# Designing a minibinder for a Maritimibacter ArsR family protein

The target is a bacterial regulatory protein of the ArsR family from Maritimibacter.

Target sequence: MTAPDNRTLDLFEALGHPLRLRMVEMMAAVDDLACTTLEAELPIAKSTISYHVKILSQAGLIDVRRDGRWFNYRLRRDVLKDQLTDFAASLDQPRAASDARYSPAGAAGKRAG

Starting binder: SLIATLVRKLRRAKDEGSAEELELLAKYMKPIYAIMLILIPEDEEEEEEESEEERLRRRRERLRRDMREIMRDFREAIAERRRRAQ

Co-folded model of the target and the binder:
């Protein structure tokens, strides 16, 4: 088993905050989520919502579309699926089968004899 | 299916990982679970002999049960490894 790569870790960190996870769940329930729906449903300031939307957008998890003076959010399910697929593959990689140029310290110790 | 594959691999990981690796996976278990829940409608194409709503509800409940078990197993595996390390 190998640790997740940086892209996977960035995705998990972006969703590690309870508020961002709630926002993504709301976005997942519809095709396009109006910013006013987030503002109406979440008991937090608009500026806090905007801060968390920026984090989700920078992680590539959502598309932000301006419709006049409003924003609409669309969850990038394709990104979620691709990253989860990569993560699942990383769980298959035993350390002993890794690239030959990689040598764990234990193996190097034996060789040093 | 991707979701079924992940559940199986997470169950296996408790037996193979170091305490540090399991703690890293445990840290992200909630995000992983949430992503799986979101992707259930797009996961594996099965024969649809029941309404889409009933199928999705059943699959979500099964995933919820599986993830509770996995989270419990990870906690126990981490505790076991820490006892051996003392």
């Amino acid at each position: 088993m190998t640790a997740p790569d940086n892209r996977t870790l960035d995705l998990f960190e972006a969703l590690g905050h309870p508020l961002r996870l709630r926002m993504v769940e709301m976005m997942a329930a519809v095709d396009d989520l109006a910013c006013t729906t987030l503002e109406a449903e979440l008991p937090i300031a608009k500026s806090t919502i905007s801060y968390h939307v920026k984090i989700l957008s920078q992680a590539g998890l959502i598309d932000v579309r301006r419709d006049g003076r409003w924003f609409n959010y669309r969850l990038r399910r394709d990104v979620l699926k691709d990253q989860l697929t990569d993560f699942a593959a990383s769980l298959d990689q035993p350390r002993a089968a890794s690239d030959a140029r990689y040598s764990p310290a234990g193996a190097a110790g034996k060789r040093a004899g | 299916s991707l979701i079924a594959t992940l559940v199986r691999k997470l169950r296996r990981a408790k037996d193979e990982g170091s305490a540090e690796e399991l703690e890293l996976l445990a840290k992200y278990m909630k995000p992983i679970y949430a992503i799986m829940l979101i992707l259930i409608p797009e996961d594996e194409e099965e024969e649809e002999e029941e309404s889409e709503e009933e199928r999705l509800r059943r699959r979500r409940e099964r995933l919820r049960r599986d993830m509770r078990e996995i989270m419990r197993d990870f906690r126990e595996a981490i505790a076991e490894r820490r006892r051996r390390a003392q």

All structures and effects on binding described here are computed predictions, and none has been measured.

1. With the starting binder as the template, what comes of glutamine in place of Gly17, methionine in place of Ile32 and arginine in place of Ala34? Predicted affinity is about the same, so the template stays. Gln17, in a loop, reaches target Met1. On helix 2, Met32 keeps the contacts with target Phe12 and Phe87, and Arg34 adds a salt bridge to target Glu25. Losses elsewhere, including binder Lys27's bridge to target Glu13, may offset these gains.

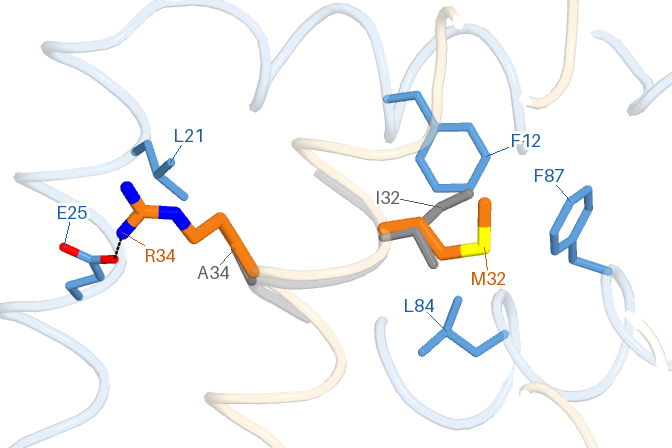
Ile32 to methionine and Ala34 to arginine near target Phe12, Glu25 and Phe87, with old side chains gray, new ones orange and target residues blue. Throughout, dashed lines are the polar contacts of just the one model drawn; the text goes by what most predictions agree on, which may be fewer bonds.

2. How does the binder fare with histidine in place of Lys9 and phenylalanine in place of Glu21? It ranks level with the template and is not adopted. On helix 1, His9 lacks lysine's salt bridge to target Asp92 and hydrogen bond to the Ala88 backbone. Phe21 extends beyond target Met1 to Thr2 and Leu91, perhaps compensating.

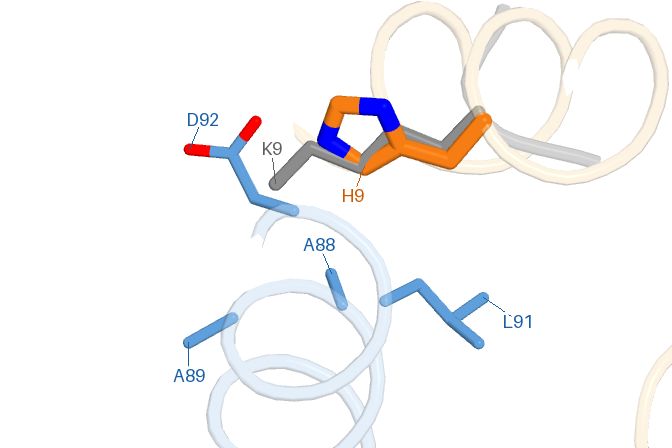
Lys9 to histidine, beside target Ala88, Leu91 and Asp92.

3. What about arginine in place of Lys9 and phenylalanine in place of Ile35? Expected binding is similar, and the template stands. Arg9 preserves lysine's charge and polar contacts. Phe35 fits isoleucine's hydrophobic patch and also reaches target Leu61, without evident benefit.

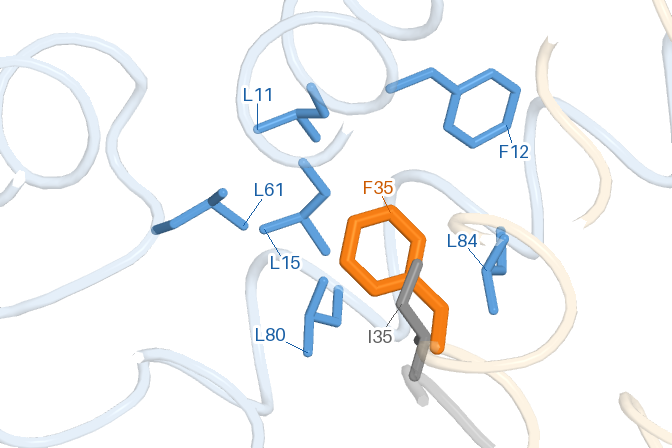
Ile35 to phenylalanine, among target Leu11, Phe12, Leu15, Leu61, Leu80 and Leu84.

4. What follows from tryptophan in place of Leu22, phenylalanine in place of Pro31 and glycine in place of Glu42? Predicted affinity decreases sharply, and the candidate is dropped. Gly42 loses the salt bridge to target Arg77, while position 22 still has no lasting contact. Phe31 meets target Phe12 and Leu15 as proline did, but the binder shifts, possibly to accommodate the ring.

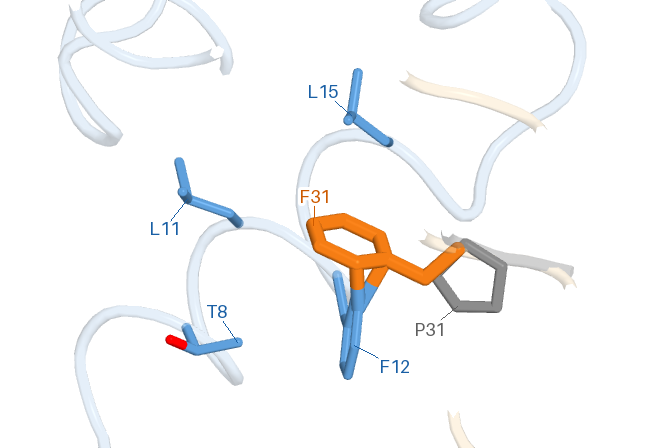
Pro31 to phenylalanine near target Phe12 and Leu15, with the old binder overlaid on the new pose.

5. Do isoleucine in place of Val7, isoleucine in place of Glu16 and proline in place of Ala19 matter? The ranking hardly moves, and none is kept. These positions had no stable contact with the target, and afterward Ile16 merely grazes target Gln93.

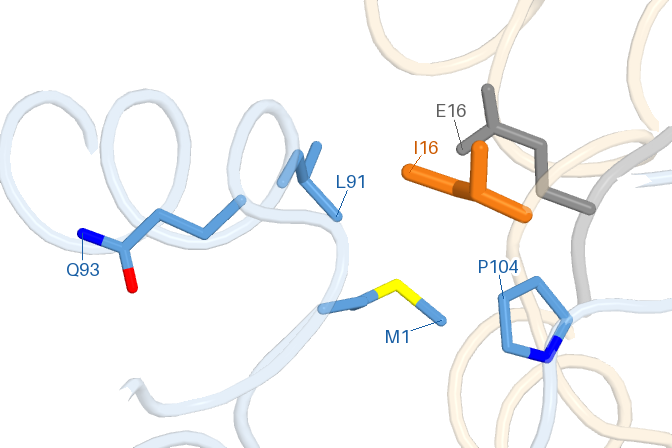
Glu16 to isoleucine, near target Leu91 and Gln93.

6. What happens with glutamine in place of Ala13 and isoleucine in place of Pro31? Predicted affinity increases, and this candidate becomes the template. Gln13 hydrogen bonds to the backbone of target Leu91, which alanine did not reach. Ile31 retains target Phe12 and Leu15, and removing proline may steady helix 2. Either change could outweigh the loss of binder Lys27's and Tyr28's polar links to target Glu13.

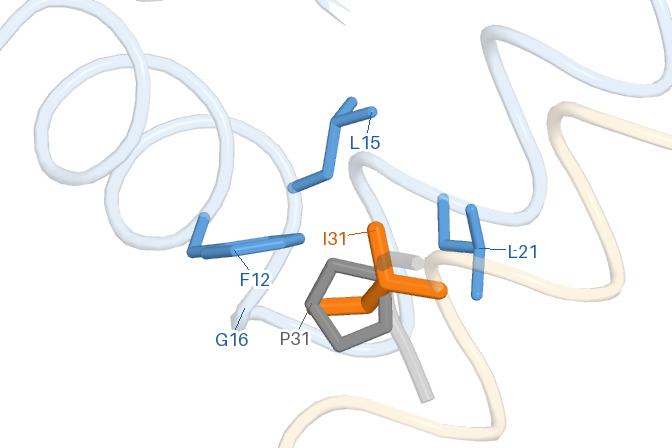
Pro31 to isoleucine, beside target Phe12 and Leu15.

7. How does a candidate rank with valine in place of Glu20, arginine in place of Lys30 and histidine in place of Ile38? It ranks far worse and is discarded. Ile38 lay against target Ala28, Leu75 and Leu80, whereas the more polar histidine meets Glu25 instead. Arg30 gives up target Leu21, and position 20 remains out of contact. Lost hydrophobic packing is a plausible cause.

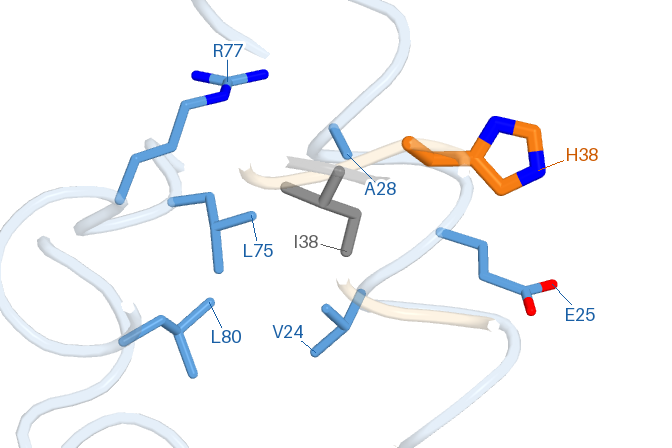
Ile38 to histidine, near target Glu25, Ala28, Leu75 and Leu80.

8. What is the effect of alanine in place of both Leu2 and Leu25? The candidate is expected to be a much weaker binder, so the leucines stay. Leu2 covered target Leu84 and Thr85, and Leu25 met target Phe87. Alanine is probably too short for one or both roles, though the new complex cannot be modelled reliably.

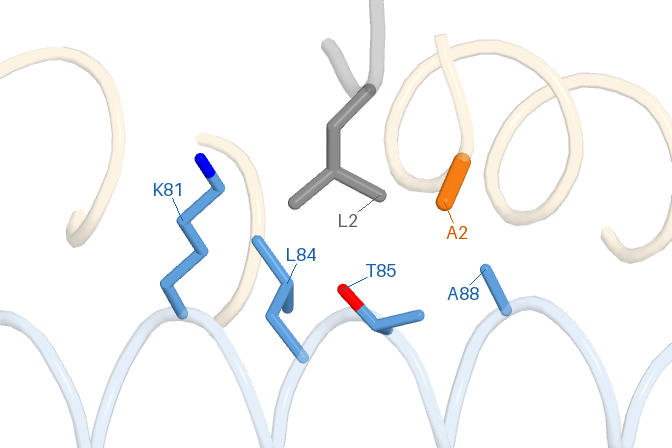
Leu2 to alanine near target Leu84 and Thr85, overlaid on the earlier design's pose.

9. Where do arginine in place of Leu10 and phenylalanine in place of Ile31 lead? Predicted affinity decreases steeply, and the template holds. The binder's placement becomes uncertain. Leu10 rested on target Leu91, and Ile31 on target Phe12 and Leu15, so charge at the first site or bulk at the second may be responsible.

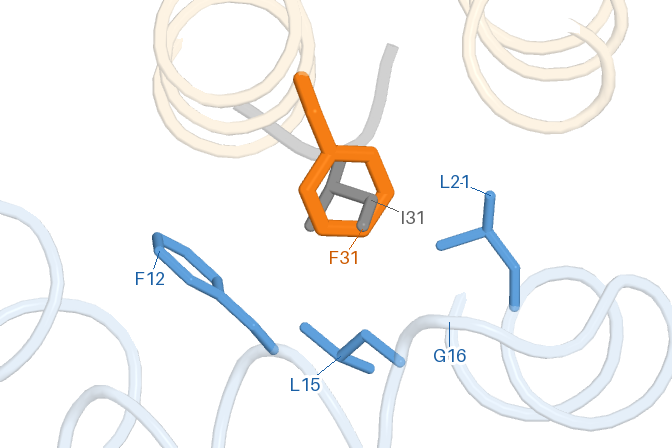
Ile31 to phenylalanine, with target Phe12 and Leu15.

10. What if arginine in place of Leu10 comes with methionine in place of Arg12 and tryptophan in place of Tyr28? This ranks far worse and is set aside, with no dependable binding geometry. Methionine cannot keep the salt bridge to target Asp92, and tryptophan might crowd target Phe12. Arg10's recurrence casts suspicion on it without isolating it.

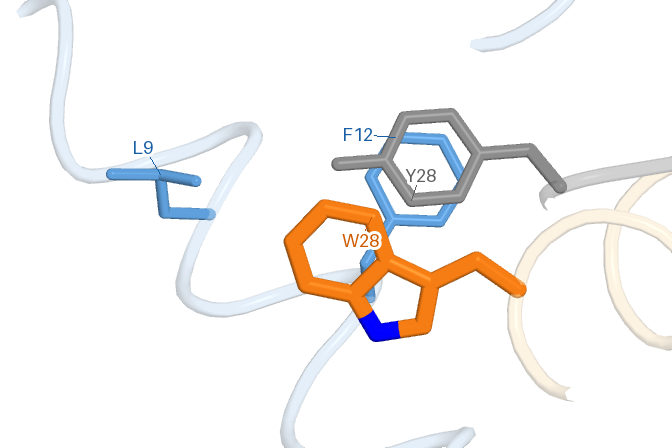
Tyr28 to tryptophan, near target Leu9 and Phe12.

11. How do isoleucine in place of Tyr28, tryptophan in place of Ile32 and tyrosine in place of Ala34 perform? A far weaker binder is expected, and none carries forward. Ile28 keeps target Phe12, Trp32 adds target Gln83 and Leu84, and Tyr34 adds target Glu25. However, binder Ile35 loses target Leu11 and binder Ile38 loses target Leu75, suggesting that the larger rings disturb neighboring packing.

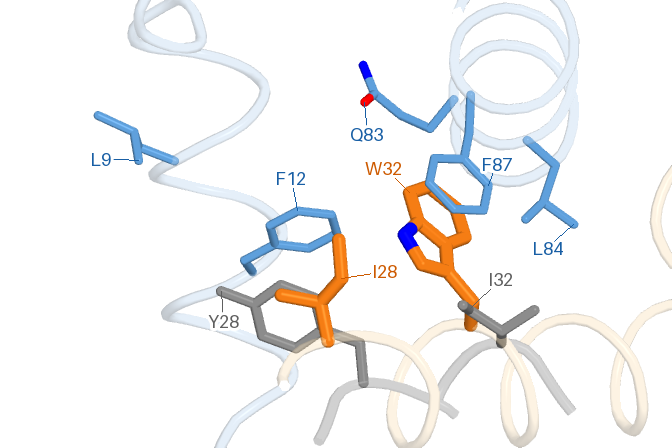
Ile32 to tryptophan and Tyr28 to isoleucine, near target Phe12, Leu84 and Phe87.

12. What results from asparagine in place of Tyr28 and glycine in place of both Glu45 and Arg59? The candidate ranks better and takes over as the template. Asn28 still touches target Phe12, and binder Gln13 now rests against target Leu91. Position 45, in a loop, and position 59, on helix 3, engage the target neither before nor after. The contacts do not clearly explain the gain.

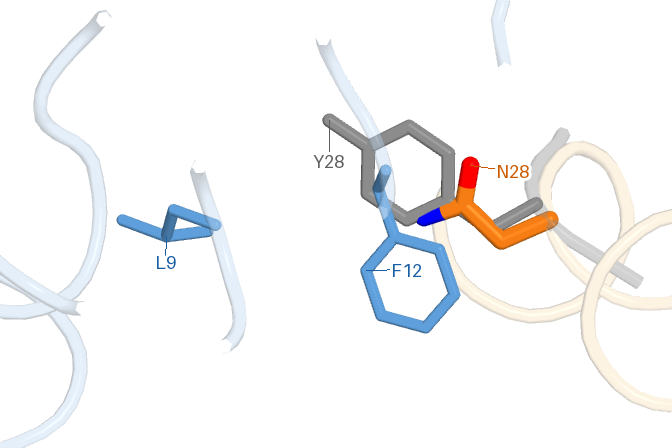
Tyr28 to asparagine, beside target Leu9 and Phe12.

13. What do isoleucine in place of Arg12, serine in place of Glu16 and glutamine in place of Glu42 do? Predicted affinity is essentially unchanged, as is the template. Ile12 and Gln42 lose the salt bridges to target Asp92 and Arg77, and Ser16 loses a faint contact with target Arg95. These bridges appear dispensable, perhaps because water competes for the charges.

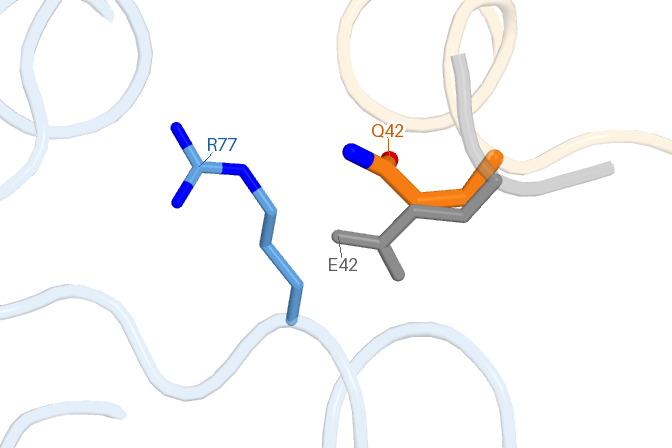
Glu42 to glutamine, next to target Arg77.

14. How does the binder respond to phenylalanine in place of Leu6, histidine in place of Arg12 and phenylalanine in place of Ile31? It ranks much worse and is not retained. No trustworthy placement emerges. Leu6 nestled among target Leu84, Phe87 and Ala88, where a ring may not fit. Phe31 again accompanies a large drop, though always alongside other changes.

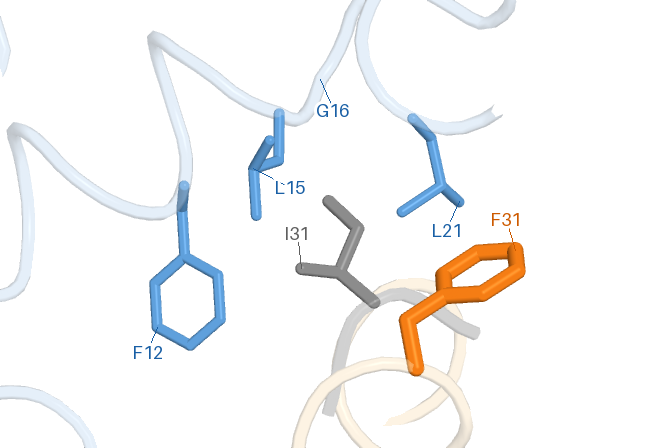
Ile31 to phenylalanine near target Phe12 and Leu15, superimposed on the earlier design's pose.

15. What is expected of histidine in place of Lys9, tyrosine in place of Arg12 and methionine in place of Ile38? Predicted affinity decreases greatly, leaving the template in place. Both salt bridges to target Asp92 vanish, although His9 hydrogen bonds to it. Met38 trades target Leu75 and Leu80 for Val24 and Glu25. Each bridge was lost earlier without net harm, so the cause may be Met38 or losing both together.

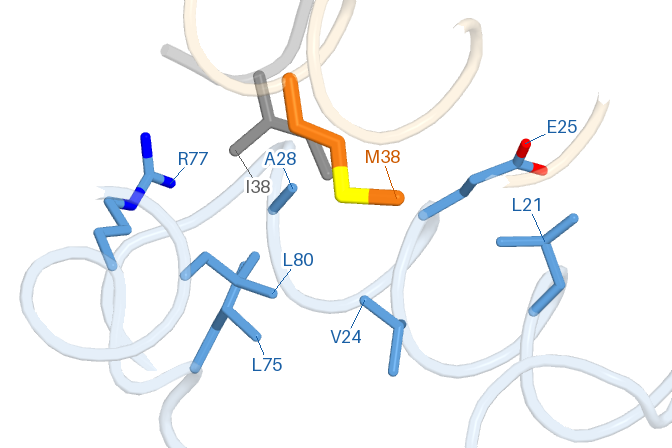
Ile38 to methionine, among target Val24, Glu25, Ala28, Leu75 and Leu80.

16. What comes of phenylalanine in place of Leu24, aspartate in place of Glu42 and leucine in place of Glu50? This is expected to be a stronger binder, and it becomes the template. Leu24 had no persistent partner, whereas Phe24 lies against target Pro4, Leu9 and Phe12. Asp42 preserves the bridge to target Arg77, and loop position 50 stays out of contact. The new aromatic packing is the likeliest contributor, although it is not tested alone.

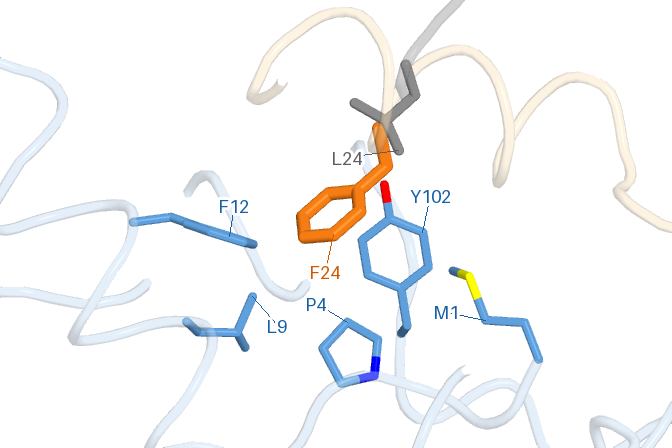
Leu24 to phenylalanine, with target Pro4, Leu9 and Phe12.

17. How about tryptophan in place of Arg12, glutamine in place of Glu21 and lysine in place of Leu39? The candidate ranks far worse and is rejected. Trp12 and Gln21 forfeit salt bridges to target Asp92 and Arg95. Lys39 exchanges packing against target Leu80 and Lys81 for a backbone hydrogen bond to Arg77, and binder Phe24 loses target Pro4 and Leu9. Polar and hydrophobic losses may both contribute.

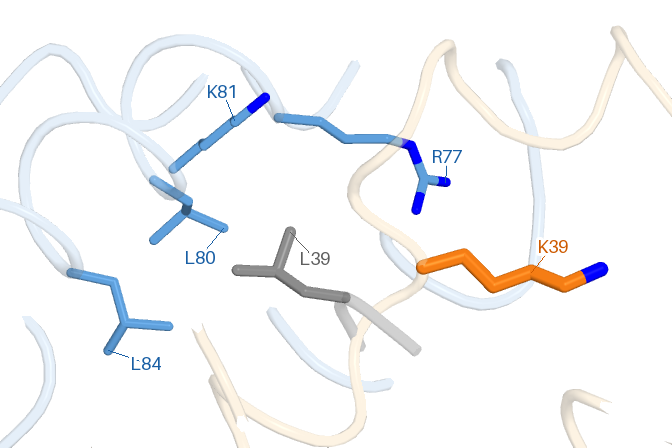
Leu39 to lysine, near target Arg77, Leu80 and Lys81.

The best design is candidate 16, which ranks far better than the start and has a confidently predicted interface. It carries Gln13, Phe24, Asn28, Ile31, Asp42, Gly45, Leu50 and Gly59.

Final binder: SLIATLVRKLRRQKDEGSAEELEFLAKNMKIIYAIMLILIPDDEGEEEELSEEERLRRGRERLRRDMREIMRDFREAIAERRRRAQ

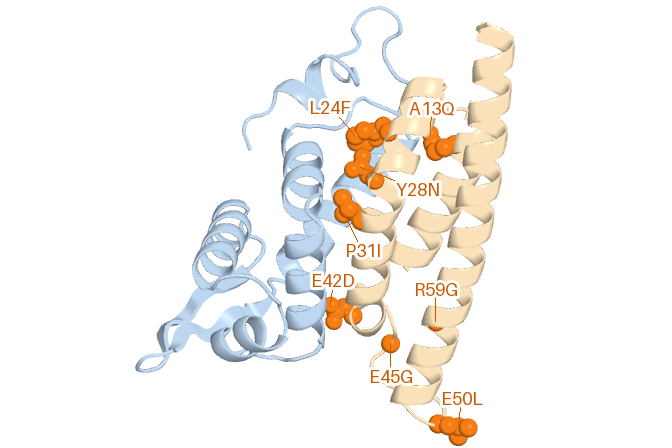
The final complex, with the target pale blue, the binder pale orange and side chains that differ from the start as orange spheres.

The predictions favor a largely aliphatic face across two binder helices. Leu2, Leu6 and Leu10 cover the target helix running through Leu84, Phe87 and Leu91. Binder Leu25, Ile31, Ile32 and Ile35 cover the patch around target Phe12, Leu15 and Phe87, while binder Ile38 and Leu39 extend the face to target Ala28 and Leu80. An aromatic ring appears to suit position 24, and a smaller polar residue suffices at 28. Positive side chains at 9 and 12 pair with target Asp92, and acidic ones at 21 and 42 with target Arg95 and Arg77, although individual bridges can be spared.

Because the changes came in groups, the cautions are inferences. The predictions disfavor shortening Leu2 and Leu25 together, placing large rings at 6, 31 or 32, introducing positive charge at 10 or 39, replacing Ile38 with histidine or methionine, and removing both bridges to target Asp92.